# A nanobody against a response regulator receiver protein

A glutamine on a helix near the end of the target chain sits among several residues of a nanobody's CDR3 loop. The target is a response regulator receiver protein from Chloroflexineae, possibly just one domain of it. All structures and binding effects described here are computed predictions, not measurements.

Target sequence: MTTFDILLIEDSPSQALQFRLMLEQAGYRVQVAGTGMEGWRAASVLKPRMILLDIDLPGLDGFQVLSRLKRDRATKGTPVVMLTHRDHVSSVQRAIDLGADDYLFKDDAAVALLPVVEQAMALAQVAHA

Starting nanobody: QVQLVESGGGSVQAGGSLRLSCAASGYTLSSALIGWFRQAPGKEREGVAALSRGGIISYYADSVKGRFTVSLDNAKNTVYLQMNSLKPEDTALYYCAAREAYSGLLRNPGLADYWGQGTQVTVSA

Predicted complex (target, then binder):
């Protein structure tokens, strides 16, 4: 039975590869979804330990995906970390208000990706204690 | 050396308000992720509010949302936690904490780099 740790919802193949390589080098199993709809379905079926969610997605955008994830009993307990650009601060606050568990500016990924992921996974474990 | 010093705790009746302060020395709070945590007797330390680097993004735990407000005064290098509509369930030792990072929120106490000593808040029925 194959399991994975992180669902990465990102429509840019080059950005998805960049994030996936960093995460896999740290030992995480990563599944990538290229659209919001694919990501929402994967989260519901595969139940990853956490989700990295790009705000800017074609079709069902990152806010719509986030809202569905946090309203659905099957996924609302799964930590969601938003991926965004630094120029989108108001979008980050909106996502946090909608129930996102943390955020990461893509420009900071080299130094901040793993710590943010580790925090998200630890928060899920504290909620079960 | 970095020091975080909380103040403003005390006893108040339910429905009352308190304002906690966390003053930093040897460290610039605007360059850190800041978190307010609390620990009630017999419970684990939990995050109640957080500010991102520069104080731009704020987070609140569901149990305090709408009642607590976190803010940063850059000139005083001090973070505040305004606590309104206090309930007996808010009784706890309150800590401020900081983490050296550029992105994210400080919500997990295990990731904090610096801690204050704590200030007691007691809310009577």
């Amino acid at each position: 039975m194959t399991t994975f740790d992180i669902l990465l919802i990102e429509d840019s193949p080059s950005q998805a590869l960049q994030f996936r390589l960093m995460l896999e080098q740290a030992g995480y199993r990563v599944q990538v979804a290229g659209t919001g709809m694919e990501g929402w379905r994967a989260a519901s079926v595969l139940k990853p330990r956490m989700i990295l969610l790009d705000i800017d997605l074609p079709g069902l955008d990152g806010f719509q995906v986030l809202s569905r994830l946090k309203r659905d009993r099957a996924t609302k307990g799964t930590p969601v970390v938003m991926l965004t650009h630094r120029d989108h601060v108001s979008s980050v606050q909106r996502a946090i208000d909608l129930g996102a568990d943390d955020y990461l500016f893509k420009d900071d990924a080299a130094v901040a990706l793993l710590p943010v992921v580790e925090q998200a996974m630890a928060l899920a474990q504290v909620a079960h204690a | 050396q970095v020091q975080l010093v909380e103040s403003g705790g005390g006893s108040v009746q339910a429905g009352g308000s308190l304002r906690l302060s966390c003053a930093a020395s040897g460290y610039t709070l605007s360059s850190a992720l800041i978190g307010w945590f609390r620990q009630a007797p017999g419970k684990e330390r939990e995050g109640v509010a957080a500010l991102s680097r520069g104080g731009i993004i704020s987070y609140y735990a569901d149990s305090v949302k709408g009642r607590f407000t976190v803010s940063l005064d850059n000139a005083k290098n001090t973070v505040y936690l305004q606590m309104n509509s206090l309930k007996p369930e808010d009784t706890a030792l309150y800590y401020c904490a900081a983490r050296e990072a550029y992105s994210g929120l400080l919500r997990n106490p295990g990731l904090a780099d610096y801690w204050g000593q704590g200030t007691q808040v007691t809310v009577s029925a």

Numbering runs sequentially along each chain, without an antibody scheme. That glutamine is target Q119. The binder's CDR3 also runs along the target strand from D102 to F105, while CDR2 faces the helix carrying target V89 to I96. Each step makes a substitution in the parent, the best design so far, and is compared with it.

## CDR3 along the target strand

Step 1. What does R to N at position 107 of the binder do?

Prediction: The modelled interaction gets much weaker. In the parent, R107 forms a salt bridge with target D101, hydrogen-bonds to that residue's backbone and rests against target L123. Its own backbone bonds to target Q119. The variant has no reliable placement, perhaps because asparagine is short and uncharged.

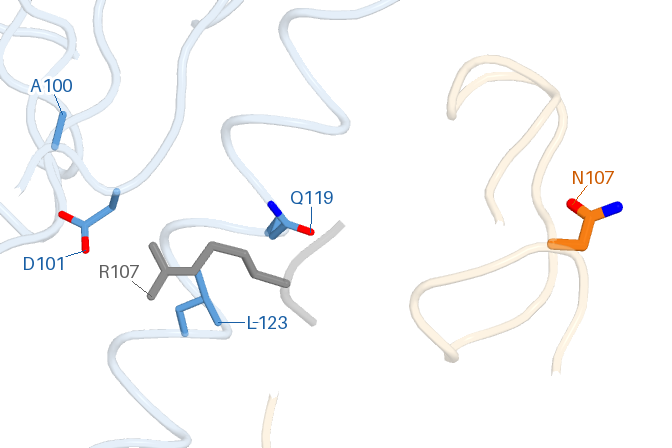
R to N at 107, overlaid on the parent's pose near target D101, Q119 and L123, with the old side chain gray, the new one orange and target residues blue. Each close-up shows one of several predicted models, with close polar atoms joined by dashes; only those that persist from model to model count as bonds in the text.

Step 2. How does R to L at position 107 compare with the parent?

Prediction: The modelled interaction is again far weaker. Leucine only grazes target D101 and keeps none of arginine's bonds. A hydrocarbon side chain is probably a poor partner for this carboxylate.

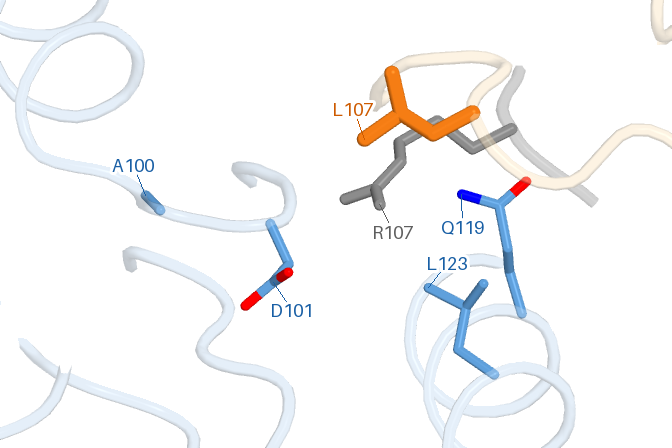
R to L at 107, with target D101, Q119 and L123.

Step 3. What follows from S to V at position 103, also in CDR3?

Prediction: A large weakening of the modelled interaction. Binder S103 nestles against target L104 and D108, hydrogen-bonding to D108 and to the backbone of target F105. With valine, the complex is uncertain. Losing the hydroxyl and adding a branch in a close-fitting spot could both contribute.

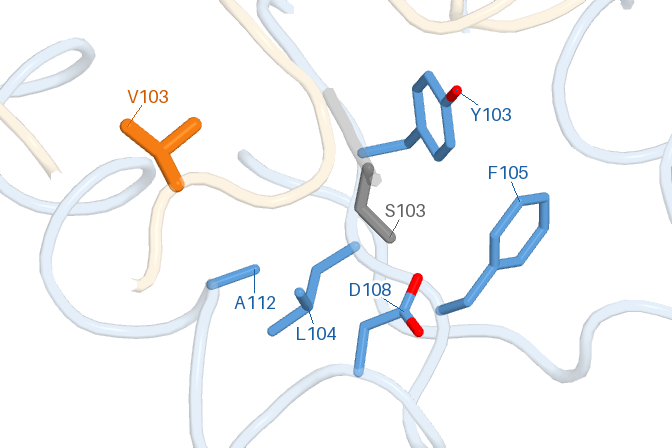
S to V at 103, overlaid on the parent's pose by target L104, F105 and D108.

## CDR2 and the rim of the site

Step 4. What happens with S to R at position 52, in CDR2?

Prediction: The modelled interaction weakens sharply. Binder S52 lies against target Y103, whereas the arginine variant finds no dependable pose. There may be too little room beside the ring for a long side chain.

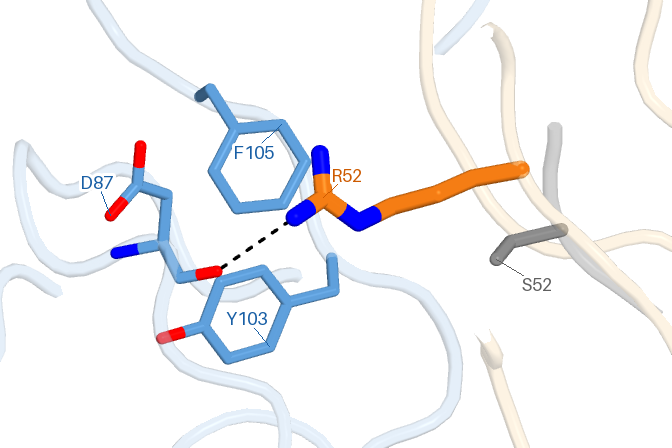
S to R at 52, with target D87, Y103 and F105.

Step 5. How does L to Q at position 106, in CDR3, fare?

Prediction: It makes the modelled interaction much weaker. Binder L106 only brushes target Q119, so its contacts do not explain why the variant cannot be placed with confidence. The leucine may support the loop's own shape.

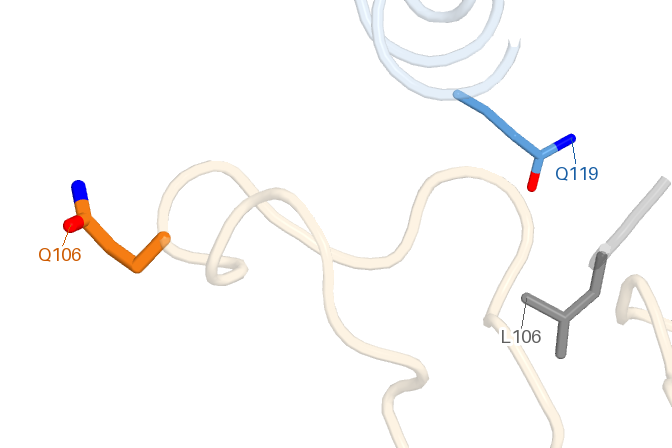
L to Q at 106, overlaid on the parent's pose beside target Q119.

Step 6. What is the effect of I to Y at position 56, in CDR2?

Prediction: The modelled interaction loses a great deal of strength. Binder I56 makes a hydrophobic contact with target V89, and tyrosine leaves the docking unresolved. Its longer, rigid ring may fit poorly against the helix.

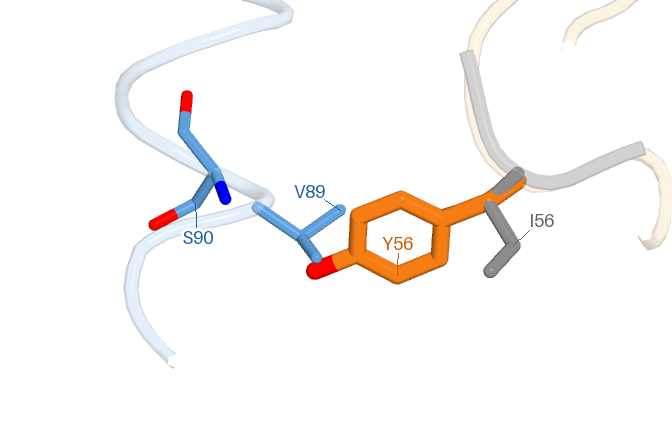
I to Y at 56, overlaid on the parent's pose near target V89 and S90.

## CDR3 between helix and strand

Step 7. What comes of N to V at position 108 of the binder?

Prediction: The modelled interaction gets much stronger. N108 touches target Q119 and bonds to it through the backbone. Valine keeps both contacts and also packs against target A122 and L123. A compact hydrophobic side chain probably suits this nonpolar patch better than an amide does. The V108 design becomes the parent.

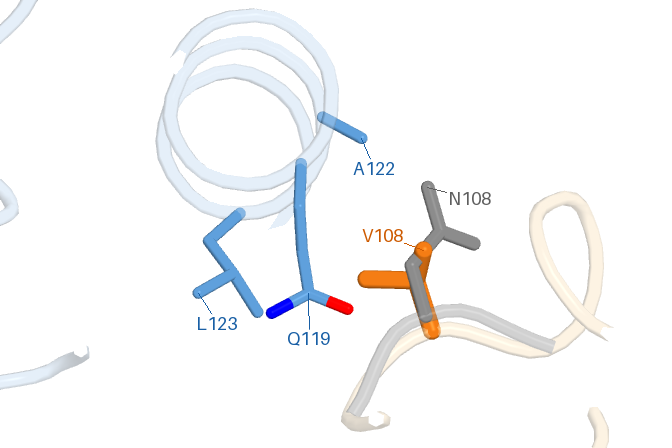
N to V at 108, with target Q119, A122 and L123.

Step 8. How does the complex respond to R to W at position 99, near the start of CDR3?

Prediction: Its modelled interaction becomes far weaker. Binder R99 makes only glancing contact with target P115, and the tryptophan variant has no trustworthy pose. So faint a contact cannot account for the size of the loss.

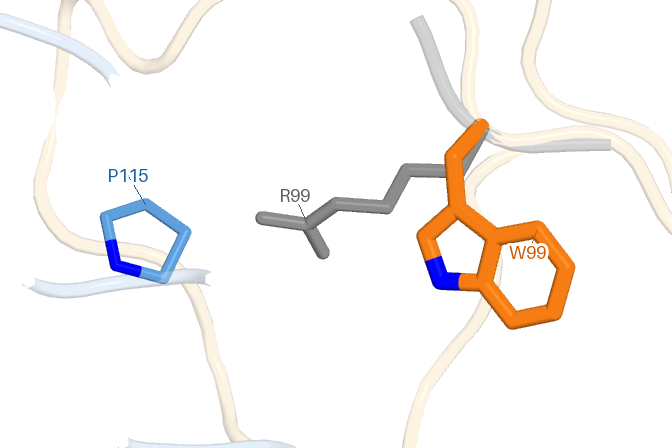
R to W at 99, overlaid on the parent's pose beside target P115.

Step 9. What does G to Y at position 104 bring?

Prediction: A much weaker modelled interaction. The backbone of binder G104 hydrogen-bonds to target Y103, and no convincing complex emerges with tyrosine. Glycine lacks a side chain, which probably lets the loop come close to the strand.

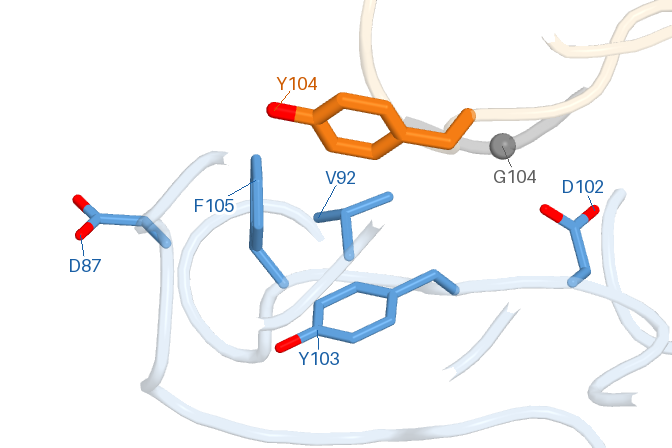
G to Y at 104, with target V92, D102, Y103 and F105.

Step 10. And L to G at position 105, next door?

Prediction: The modelled interaction weakens greatly. Binder L105 leans on target Y103 while its backbone bonds to target D102 and Q119. Glycine could make those backbone bonds in principle, yet the pose becomes uncertain. Lost hydrophobic packing and added flexibility are plausible causes.

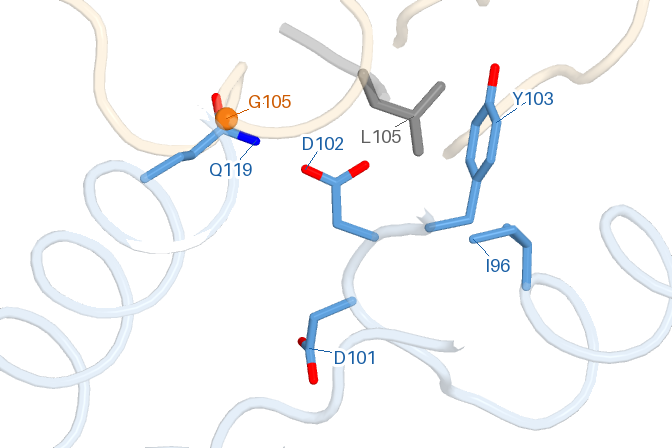
L to G at 105, overlaid on the parent's pose among target I96, D102, Y103 and Q119.

Step 11. Where does R to K at position 107 leave the design?

Prediction: The modelled interaction is essentially unchanged. Lysine keeps the hydrogen bond to the backbone of target D101 and the main-chain bond to target Q119, but loses the salt bridge and the contact with target L123. Meanwhile, binder R99 packs against target P115, bonds to its backbone and forms a salt bridge with target E118.

Those gains may offset the losses, and a long, positive side chain may be adequate here even without a direct salt bridge. The parent keeps R107.

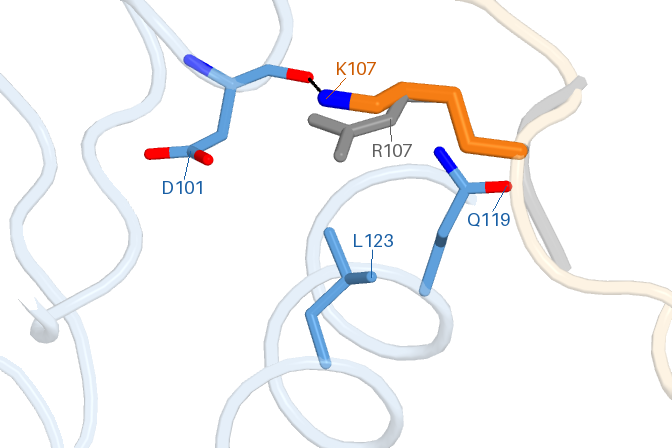
R to K at 107, with target D101, Q119 and L123.

## Both loops around target Y103

Step 12. What results from I to S at position 57, in CDR2?

Prediction: The modelled interaction falls off steeply. Binder I57 fits among target V89, V92, Q93 and Y103, spanning helix and strand. Small, polar serine probably cannot fill this largely hydrophobic space, and the variant's position is poorly defined.

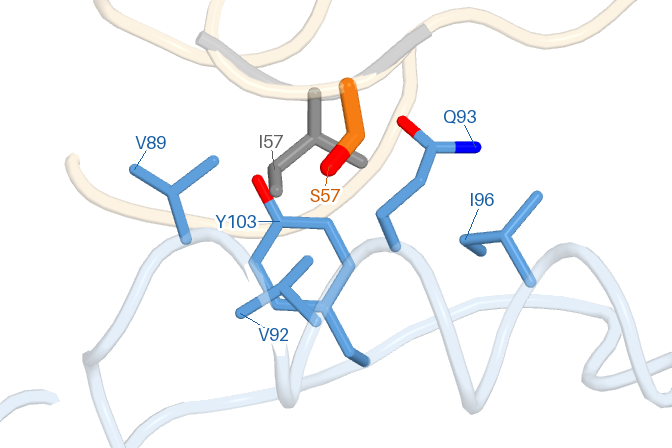
I to S at 57, with target V89, V92, Q93 and Y103.

Step 13. What about L to V at position 106, in CDR3?

Prediction: Here the modelled interaction is far weaker than the parent's. The slight contact between binder L106 and target Q119 again offers no explanation for an unreliable pose. Valine is hydrophobic but fares badly, as glutamine does, so leucine's particular shape may matter to the loop.

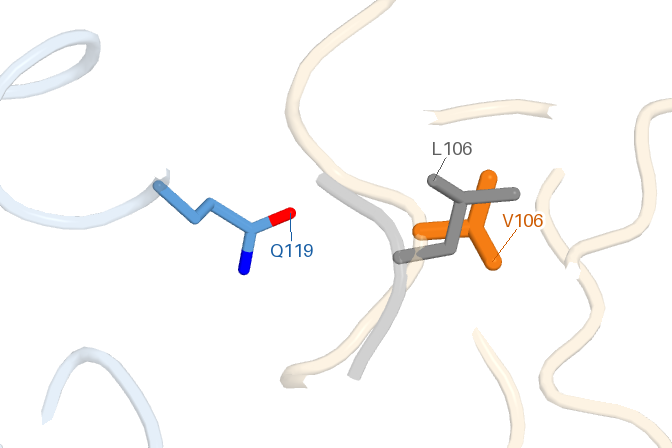
L to V at 106, overlaid on the parent's pose beside target Q119.

Step 14. How does G to I at position 104 turn out?

Prediction: It greatly weakens the modelled interaction. The parent's backbone bond from G104 to target Y103 gives way to an uncertain complex. Aromatic and branched side chains both do poorly, suggesting a need for glycine's small size or backbone freedom.

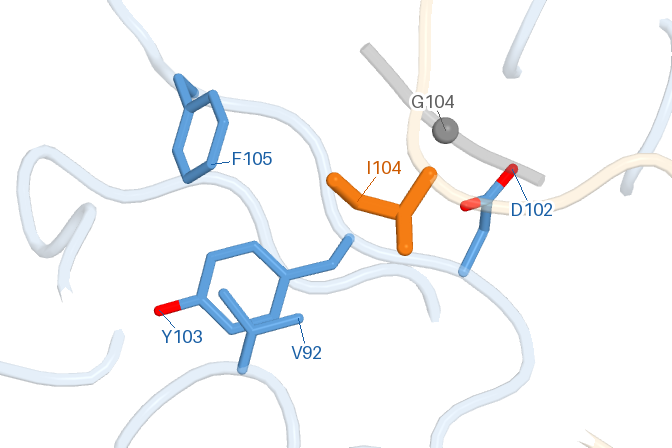
G to I at 104, with target V92, D102, Y103 and F105.

Step 15. What changes with S to I at position 52, in CDR2?

Prediction: The modelled interaction ends up much weaker. Isoleucine still touches target Y103, and binder S103 gains a backbone bond to target D108. However, binder I57 loses contact with target Q93, and binder R53 comes close to the like-charged target R86. Extra bulk may shift CDR2 unfavorably, which would also fit the result with arginine.

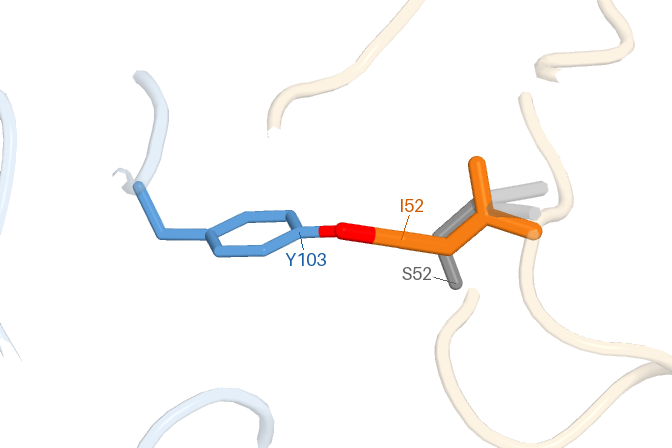
S to I at 52, beside target Y103.

## CDR3 around target Q119

Step 16. What does R to N at position 107 do now that the parent carries V108?

Prediction: As before, the modelled interaction gets much weaker. This time asparagine hydrogen-bonds to target Q119 and the backbone of target D101, but the salt bridge and the packing on target L123 disappear. Binder S103 also loses its contact with target L104 and its hydrogen bond to target D108. Neutral hydrogen bonding seems insufficient at position 107.

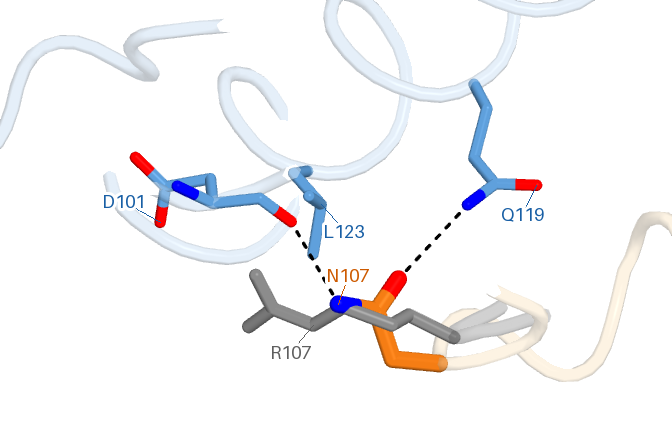
R to N at 107, with target D101, Q119 and L123.

Step 17. What is the outcome of L to Y at position 111, late in CDR3?

Prediction: The modelled interaction gets stronger. Leucine packs against target Q119, and tyrosine extends that contact to target P115. Binder S103 also gains a backbone bond to target D108. Aromatic rings often pack well against proline, which may explain the gain. Y111 joins V108 in the parent.

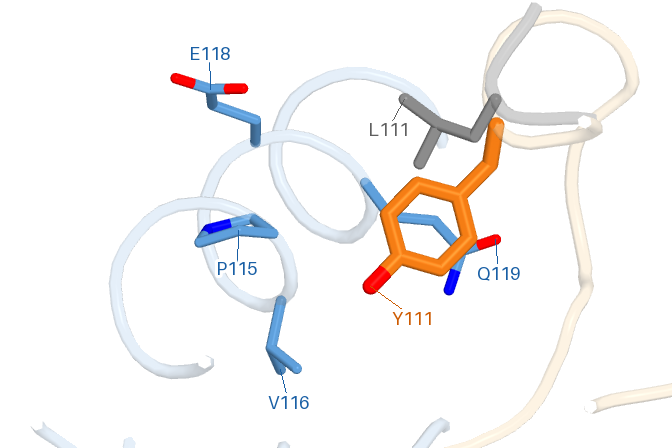
L to Y at 111, with target P115, V116, E118 and Q119.

Step 18. What follows R to E at position 107?

Prediction: The modelled interaction weakens by a wide margin. Arginine's links to target D101, Q119 and L123 are gone, glutamate makes no consistent contact, and the nanobody adopts a different pose. Repulsion from target D101 is a likely cause, in keeping with only lysine matching arginine among the replacements tried.

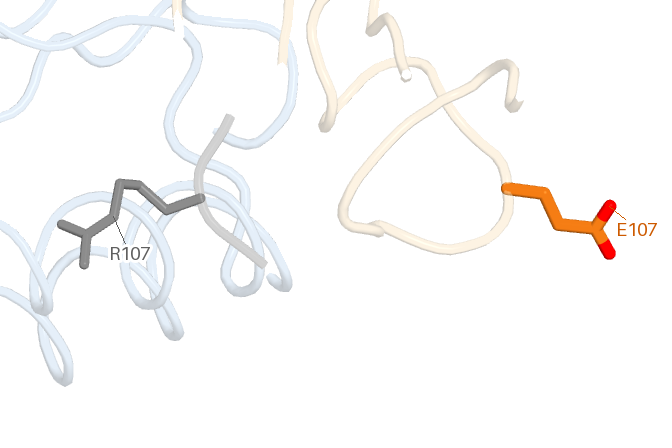
R to E at 107, with the parent binder overlaid on the new pose and no target residue near enough to draw.

## The whole interface

The best design combines N to V at position 108 with L to Y at position 111. Its modelled interaction is much stronger than the starting nanobody's, and its interface is predicted with confidence.

Final nanobody: QVQLVESGGGSVQAGGSLRLSCAASGYTLSSALIGWFRQAPGKEREGVAALSRGGIISYYADSVKGRFTVSLDNAKNTVYLQMNSLKPEDTALYYCAAREAYSGLLRVPGYADYWGQGTQVTVSA

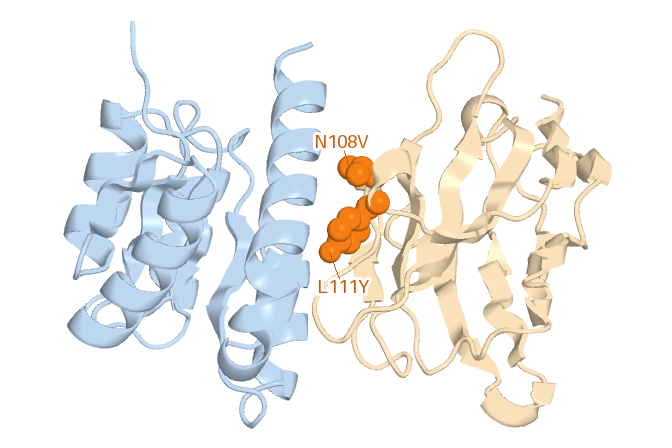
The final complex, with the target pale blue, the binder pale orange and the substituted side chains V108 and Y111 as orange spheres.

Along the target strand, the predictions favor a close-fitting CDR3: a small hydroxyl at binder position 103 for target F105 and D108, glycine at 104, and leucine at 105 against target I96 and Y103. Position 107 calls for a long, positive side chain near target D101.

On the helix around target Q119, they favor keeping CDR3's backbone hydrogen bonds and adding packing nearby, with valine at binder position 108 for target A122 and L123 and tyrosine at 111 for target P115. In CDR2, they favor a small residue at 52 and a hydrophobic one at 57, both against target Y103.

The predictions argue against bulk at binder positions 52 and 104, small replacements at 57 and 105, valine at 103, and neutral or acidic residues at 107. They also favor retaining binder I56, R99 and L106, whose modest contacts give little warning of how poorly the tested replacements fare.